How do you hold a small protein surface that offers mostly short, greasy side chains, with acidic and basic groups scattered between them? A binder needs close-fitting nonpolar contacts without burying a charge that has no partner. The target here is a bacterial flagellar FlbD family protein, and the binder is a 73-residue miniprotein. Everything below, structures and outcomes alike, is computed by a prediction model, and no experiment has tested it.

Target sequence: MIQITRLDHTPLVINCDLIEMIEATPDTLLSLTTGRKVLVKESVAEVVARVVAHKQRVLGHPAALKAEGDPPRHPAPGAA

Starting binder: SPSGPRVPMPPLFGNEANFREAVRQAVRVVRRIRSEAEKRLLVAALRILYASAARARGIEPRRFLRALDRAVQ

This is the structural model for those sequences.
Amino acid sequence: MIQITRLDHTPLVINCDLIEMIEATPDTLLSLTTGRKVLVKESVAEVVARVVAHKQRVLGHPAALKAEGDPPRHPAPGAA
Amino acid sequence: SPSGPRVPMPPLFGNEANFREAVRQAVRVVRRIRSEAEKRLLVAALRILYASAARARGIEPRRFLRALDRAVQ
């Protein structure tokens, strides 16, 4: 879940896995897999950055992955 | 209002061919972004998102990560 801002300045919390497309306009348009479209005040880059920050927290700390000491055999593992 | 590029996020479903197509479209769109700062930030973020999605589904991300890296070159 990430928080973004509607054009009326109200906060919106969304499941970022539902975001299918992000379109750069004067405002940013999120197209969701449900068919909904949402205009937000954050830029494309800012929305994507918030999605990344959320994914990094959920997937665990980078230090925890290094502490495993067993890197994947594929560079961006496909080592699942 | 919308006249800018449409950036695809990693597909929730599909196989490796679906990932490759989405990355190919993302690369083409990223190269059309007017702001170099936004382009570089977006590509860095998409690398993380696509790699995470590929790993979760057992898809080798090597090829499309290289394509994203070249988009900022």

In the target, Ile19 to Ala24 mixes nonpolar residues with Glu20 and Glu23, while Val44 to Lys55 is rich in valine and alanine. The starting binder is the first reference. The model gives it no trustworthy placement on the target, so its own contacts can't be read.

### Mutant 1: Leu49, Ala51, Arg62

The replacements are leucine 49 to phenylalanine and alanine 51 to proline in the binder's helix 2, and arginine 62 to histidine in helix 3. In this variant, the binder's predicted hold on the target is weaker, so the reference stays. Neither version has a reliable pose. Proline tends to disrupt helices, which may contribute, but the three changes can't be separated.

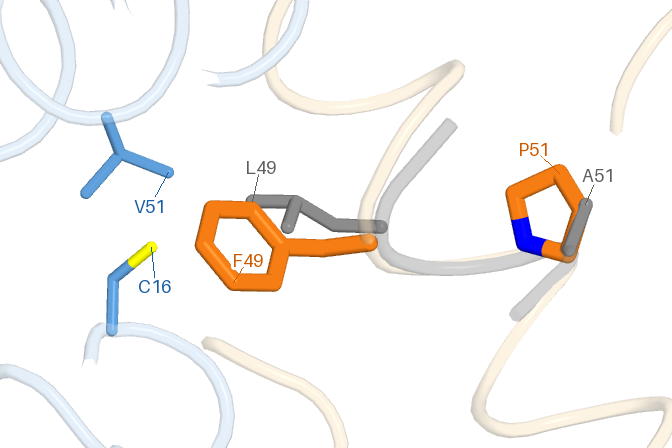
Leucine 49 to phenylalanine and alanine 51 to proline, old side chains gray and new ones orange, near the target's Cys16 and Val51 in blue, with the old binder laid onto the new pose. Throughout, dashed lines are the polar contacts of just the one model drawn; the discussion ignores those that don't recur across predictions.

### Mutant 2: Gly4, Glu38, Ala45

Here glycine 4 in a loop becomes alanine, and in helix 2 glutamate 38 becomes glutamine and alanine 45 becomes valine. The combination is expected to leave binding as is, and the reference is kept. With no dependable pose before or after, the contacts can't show whether the changes are harmless or offset one another.

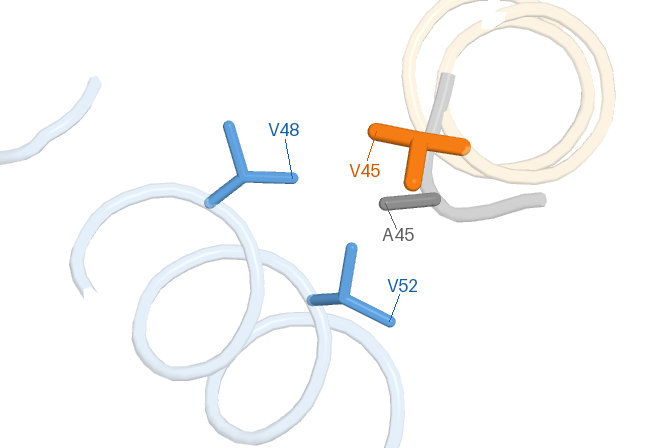
Alanine 45 to valine, near the target's Val48 and Val52.

### Mutant 3: Leu65

One replacement, leucine 65 to isoleucine, in helix 3. The predicted outcome for engagement of the target is no change, and the reference stays. Ile65 makes no lasting contact with the target. The swap also keeps size and greasiness nearly constant, which probably explains the quiet result.

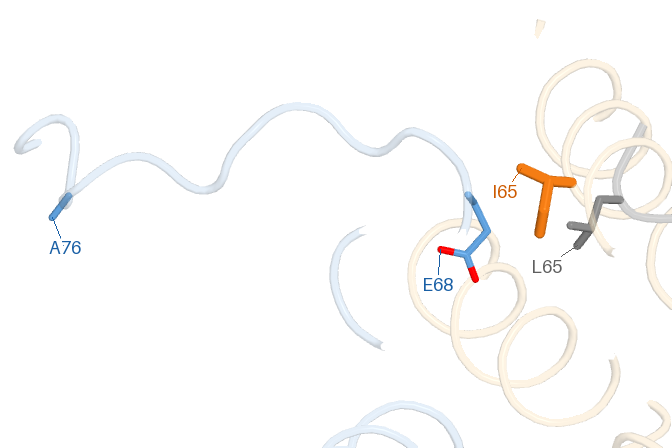
Leucine 65 to isoleucine, near the target's Glu68 and Ala76.

### Mutant 4: Met9, Arg55, Pro61

Methionine 9 in a loop becomes arginine, arginine 55 in helix 2 becomes isoleucine, and proline 61 in helix 3 becomes leucine. In this variant, the predicted hold on the target is weaker, and the reference is retained. No contact can be trusted on either side. Two of the changes trade charged and nonpolar character, a plausible source of trouble, but nothing isolates it.

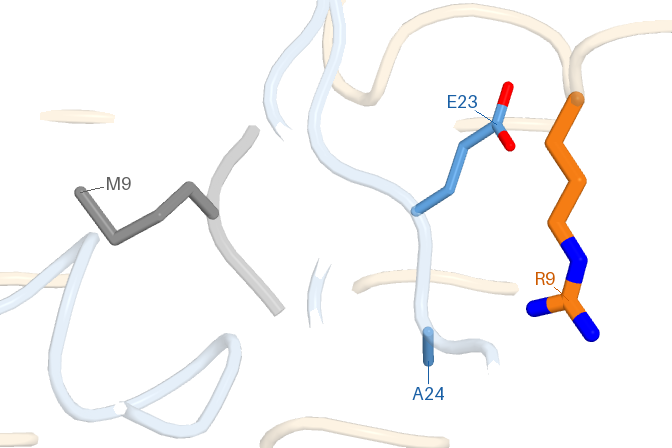
Methionine 9 to arginine, near the target's Glu23 and Ala24, with the old binder laid onto the new pose.

### Mutant 5: Ser1

Serine 1 to glycine removes a small polar side chain from the binder's first residue. It is expected to leave binding as is, so the reference doesn't move. Gly1 has no steady contact with the target, which fits a chain end that contributes little.

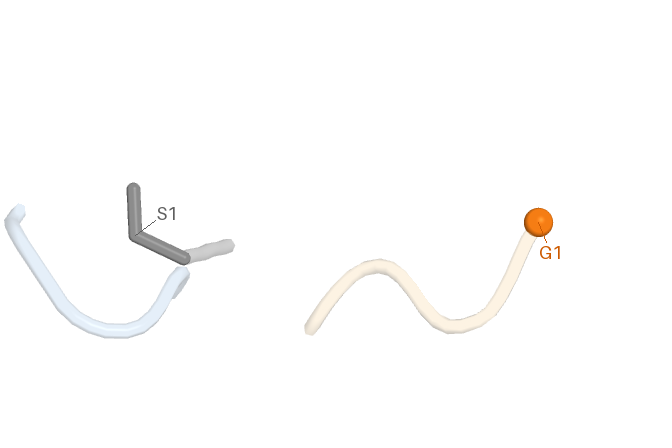
Serine 1 to glycine, with the old binder laid onto the new pose and no target residue close enough to be drawn.

### Mutant 6: Met9, Glu60, Arg62

Methionine 9 becomes glycine, glutamate 60 in a loop becomes threonine, and arginine 62 in helix 3 becomes phenylalanine. The predicted outcome for engagement of the target is a loss, and the reference stays. Glycine strips away methionine's whole nonpolar side chain, which may matter, but the other two changes remove charges at the same time and no reliable contacts help to choose.

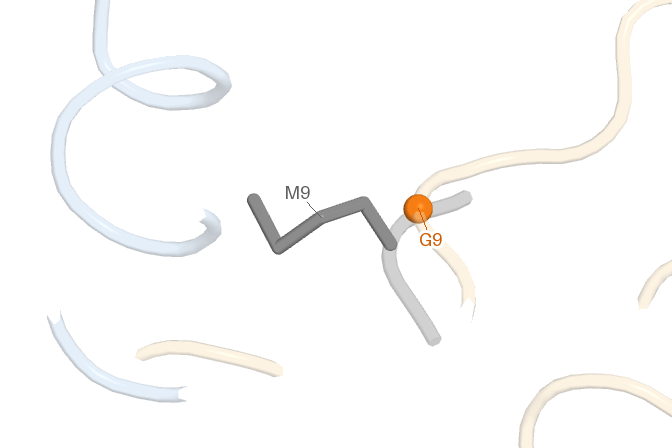
Methionine 9 to glycine, with the old binder laid onto the new pose and no target residue close enough to be drawn.

### Mutant 7: Met9, Leu42, Glu60

This time methionine 9 becomes glutamate, leucine 42 in helix 2 becomes phenylalanine, and glutamate 60 becomes histidine. In this variant, the predicted hold on the target is weaker, and the reference is unchanged. A negative charge at position 9 could sit badly beside an acidic target surface, though that is only a guess without a dependable pose.

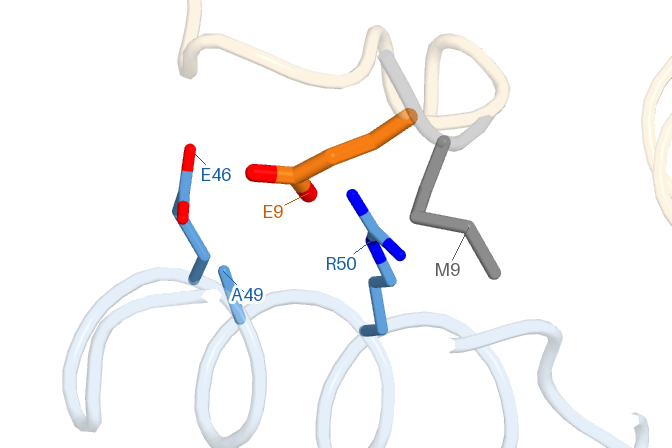
Methionine 9 to glutamate, near the target's Glu46, Ala49 and Arg50, with the old binder laid onto the new pose.

### Mutant 8: Ser1, Ala45, Leu65

Serine 1 becomes valine, alanine 45 becomes leucine, and leucine 65 becomes isoleucine. Together they are expected to leave binding as is, and the reference stays. Leu45 now packs against the target's Val48 and Ala49, a sensible greasy match, while Val1 and Ile65 find no steady contact. The reference offers no readable contacts for comparison.

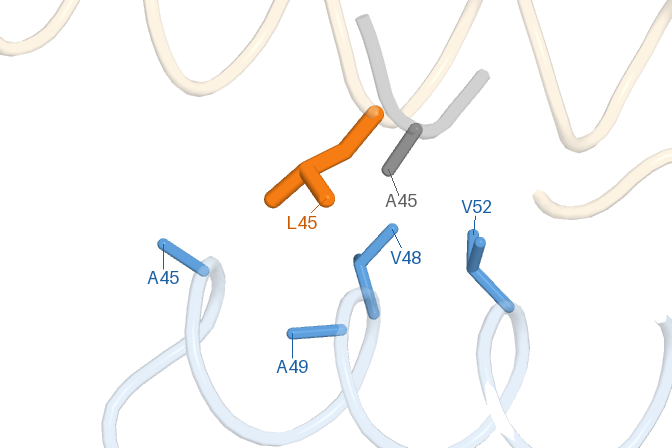
Alanine 45 to leucine, near the target's Ala45, Val48, Ala49 and Val52.

### Mutant 9: Val7

Valine 7 to alanine trims a nonpolar side chain on the binder's short strand. The predicted outcome for engagement of the target is a loss, and the reference stays. As a lone replacement, it carries the whole effect. Alanine has less greasy surface to offer, a likely reason, although no reliable pose confirms it.

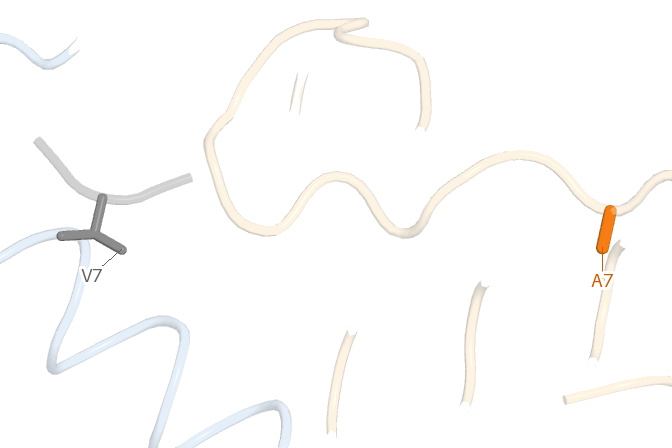
Valine 7 to alanine, with the old binder laid onto the new pose and no target residue close enough to be drawn.

### Mutant 10: Arg6, Met9, Leu49

Arginine 6 on the strand becomes isoleucine, methionine 9 becomes tyrosine, and leucine 49 in helix 2 becomes glutamate. In this variant, the predicted hold on the target is weaker, so the reference holds its place. Putting a charge where leucine was may be costly, but neither pose is firm enough to assign the loss.

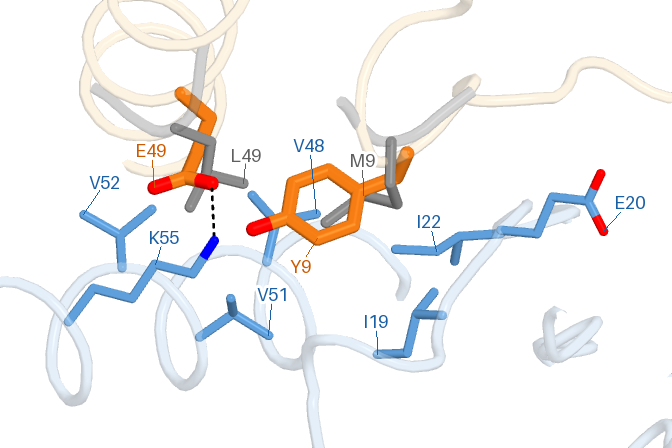
Methionine 9 to tyrosine and leucine 49 to glutamate, near target residues including Glu20, Ile22, Val51 and Lys55.

### Mutant 11: Ser1, Val7, Pro61

Serine 1 becomes valine, valine 7 becomes aspartate, and proline 61 becomes arginine. The set is expected to weaken binding, and the reference stays. Aspartate swaps a greasy strand side chain for a negative charge, which is the likeliest problem given the loss with alanine 7, but it isn't tested alone.

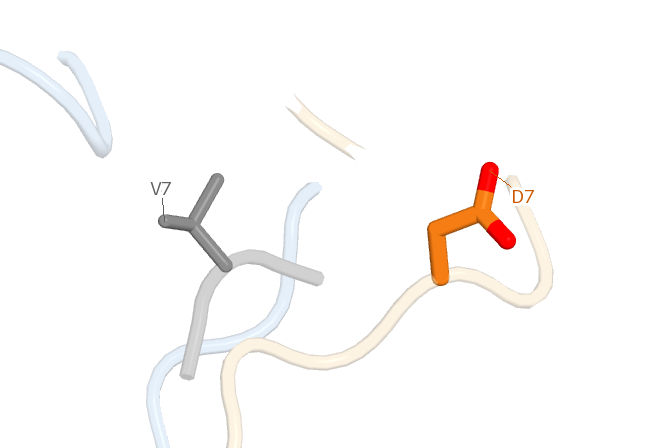
Valine 7 to aspartate, with the old binder laid onto the new pose and no target residue close enough to be drawn.

### Mutant 12: Leu41, Ile48, Leu65

In helix 2, leucine 41 becomes asparagine and isoleucine 48 becomes threonine; in helix 3, leucine 65 becomes phenylalanine. The predicted outcome for engagement of the target is a loss, and the reference is kept. Two nonpolar side chains turn polar, which may weaken greasy packing, though the contacts remain unreadable.

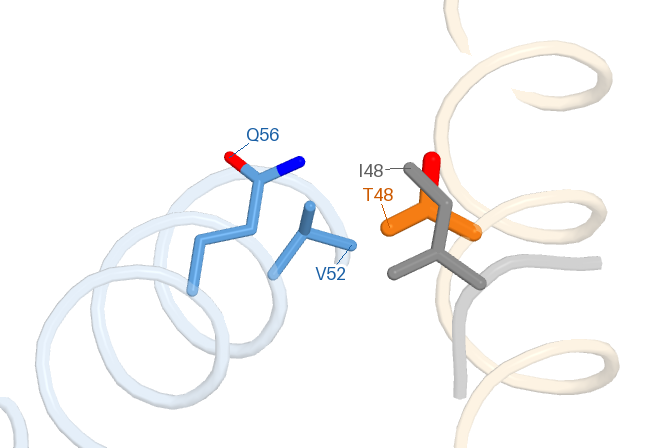
Isoleucine 48 to threonine, near the target's Val52 and Gln56.

### Mutant 13: Arg6

Arginine 6 to lysine keeps a positive charge on the strand but changes the shape that carries it. In this variant, the predicted hold on the target is much stronger, and it becomes the reference. The placement is now readable: Lys6 packs against the target's Met21 and Glu23. Its charge suits Glu23, but arginine is positive too, so charge alone doesn't explain the gain.

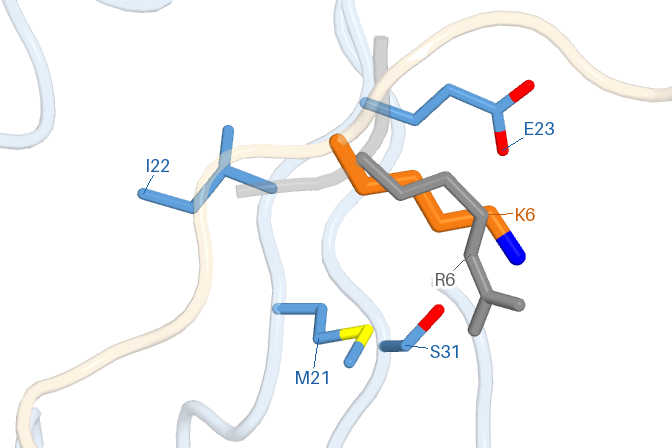
Arginine 6 to lysine, near the target's Met21, Ile22, Glu23 and Ser31.

### Mutant 14: Lys6, Val7, Ala71

On top of that, lysine 6 becomes tyrosine, valine 7 becomes isoleucine, and alanine 71 in helix 3 becomes glutamine. The set is expected to improve binding, and all three carry forward. Tyr6 still packs on the target's Met21 and Glu23. Ile7 keeps both its packing on Val44 and a backbone-to-backbone hydrogen bond with Ile22. Gln71 touches nothing steadily. Pro2 gains packing on Glu23, while Pro8, Met9 and Leu41 each lose a contact, so the tally doesn't account for the gain.

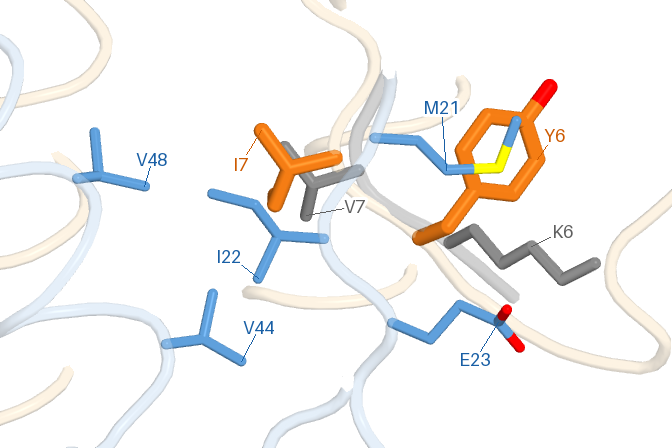
Lysine 6 to tyrosine and valine 7 to isoleucine, near the target's Met21, Ile22, Glu23, Val44 and Val48.

### Mutant 15: Leu41, Ala45, Leu46

Three helix 2 positions change: leucine 41 to phenylalanine, alanine 45 to tyrosine, and leucine 46 to glutamate. The predicted outcome for engagement of the target is a large loss, and the reference stays. There, Leu41 packs on the target's Ala45, Ala45 on Val48 and Ala49, and Leu46 on Val48. The variant has no reliable pose. Added bulk and a charge in this greasy patch may both hurt.

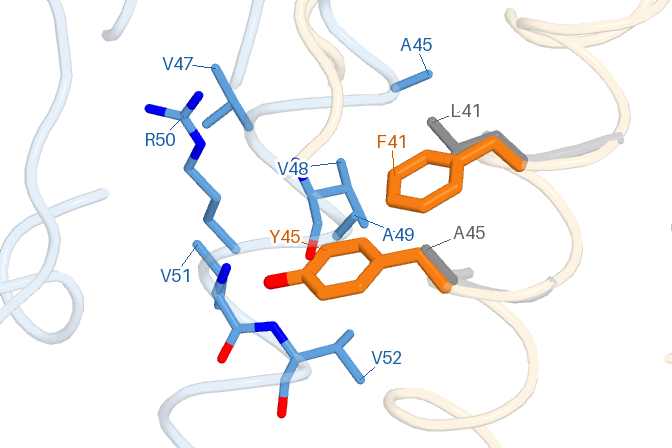
Leucine 41 to phenylalanine and alanine 45 to tyrosine, near target residues including Ala45, Val48 and Ala49, with the variant laid onto the earlier design's pose.

### Mutant 16: Pro5, Leu41, Ala45

Proline 5 in a loop becomes lysine, leucine 41 becomes valine, and alanine 45 becomes isoleucine. In this variant, the predicted hold on the target is much weaker, and the reference stays. Before the change, Pro5 shares a backbone-to-backbone hydrogen bond with the target's Ala24, and the two helix residues make the packing just described. Afterwards no contact is dependable. Altered side-chain size at 41 and 45 may spoil the fit, but lysine 5 is equally suspect.

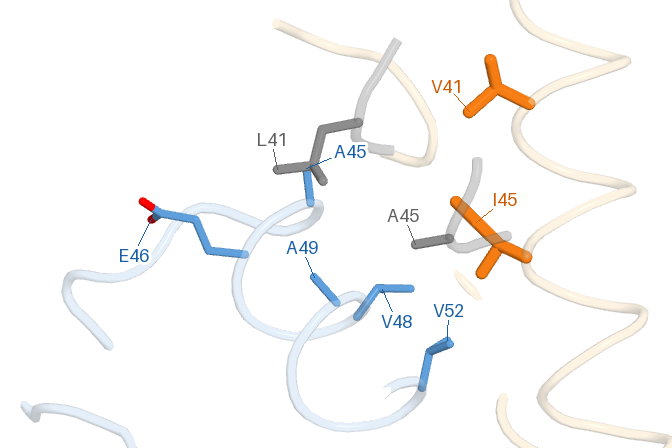
Leucine 41 to valine and alanine 45 to isoleucine, near the target's Ala45, Glu46, Val48, Ala49 and Val52.

### Mutant 17: Pro2

Proline 2 to asparagine puts a polar side chain in the binder's leading loop. It is expected to weaken binding, and the reference stays. Pro2 packs on the target's Met21 and Glu23; Asn2 has no steady contact. Since nothing else changes, losing that nonpolar contact is the probable cause.

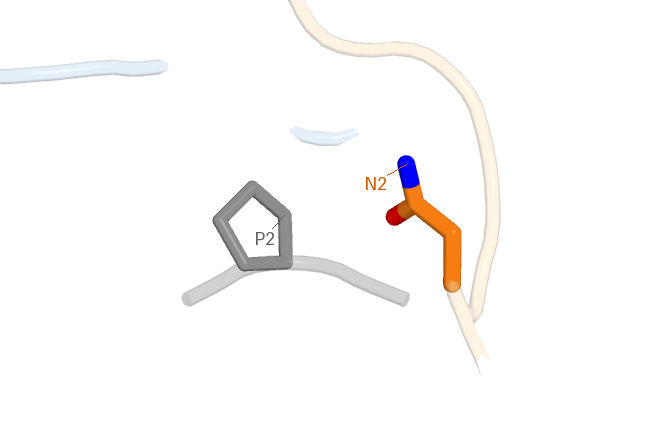
Proline 2 to asparagine, with the old binder laid onto the new pose and no target residue close enough to be drawn.

### Mutant 18: Ser1

Serine 1 to glycine returns, now in the improved background. The predicted outcome for engagement of the target is no change, and the reference stays. Neither residue touches the target steadily, so there is little to lose.

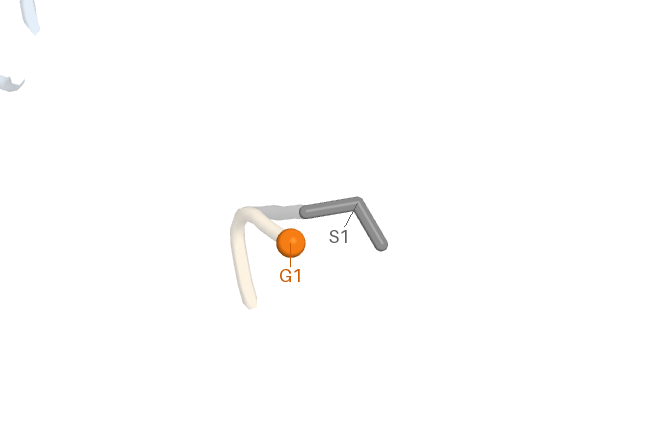
Serine 1 to glycine in the later background, with the old binder laid onto the new pose and no target residue close enough to be drawn.

### Mutant 19: Gln25, Ala44, Ala51

Glutamine 25 in helix 1 becomes asparagine, and alanines 44 and 51 in helix 2 both become arginine. In this variant, the predicted hold on the target is much stronger, and it becomes the reference. None of the three touches the target steadily, before or after. Elsewhere, Met9 gains packing on the target's Val51 and Pro11 on Ile19 and Glu20, while Pro5 loses its backbone bond to Ala24 and Leu49 its packing on Val52. These shifts don't explain so large a gain.

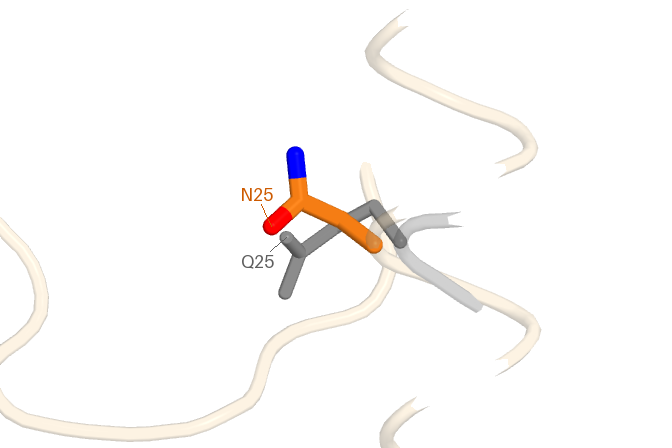
Glutamine 25 to asparagine, with no target residue close enough to be drawn.

### The best design and what this target wants

Mutant 19 is the best of the series, predicted to bind far better than the start, with a confident interface.

Final binder: SPSGPYIPMPPLFGNEANFREAVRNAVRVVRRIRSEAEKRLLVRALRILYRSAARARGIEPRRFLRALDRQVQ

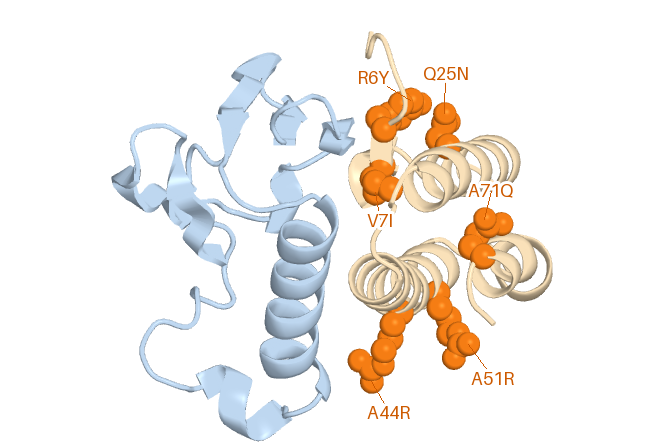
The whole final complex, target pale blue and binder pale orange, with the side chains that differ from the start as orange spheres.

The predictions favor a binder that grips this target in two places. Along the target's Ile19 to Glu23, the binder's leading segment does the work. Position 2 wants proline, not asparagine. Position 6 does better with lysine than arginine, and tyrosine also serves there, though it arrives with other changes. Position 7 wants a full-sized aliphatic side chain: alanine alone costs binding, and aspartate appears in a losing set. Met9 packs on Ile19, Glu20, Ile22 and Val51 and shares a backbone hydrogen bond with Glu20. Arginine, glycine, glutamate and tyrosine there all appear in losing sets, never alone. Pro11 and Leu12 add untested nonpolar contacts.

Against the target's Val44 to Lys55, helix 2 presents Leu41, Leu42, Ala45, Leu46, Ile48 and Leu49. The safest reading is to keep these nonpolar and close to their present size, and to avoid charges among them. Position 45 is less settled: valine and leucine do no harm in the starting background, while tyrosine and isoleucine appear in badly losing sets later.

Away from the contacts, Ser1 tolerates glycine, and Leu65 tolerates isoleucine. The arginines at 44 and 51 belong to a strongly favored set, but which member helps, and how, remains open.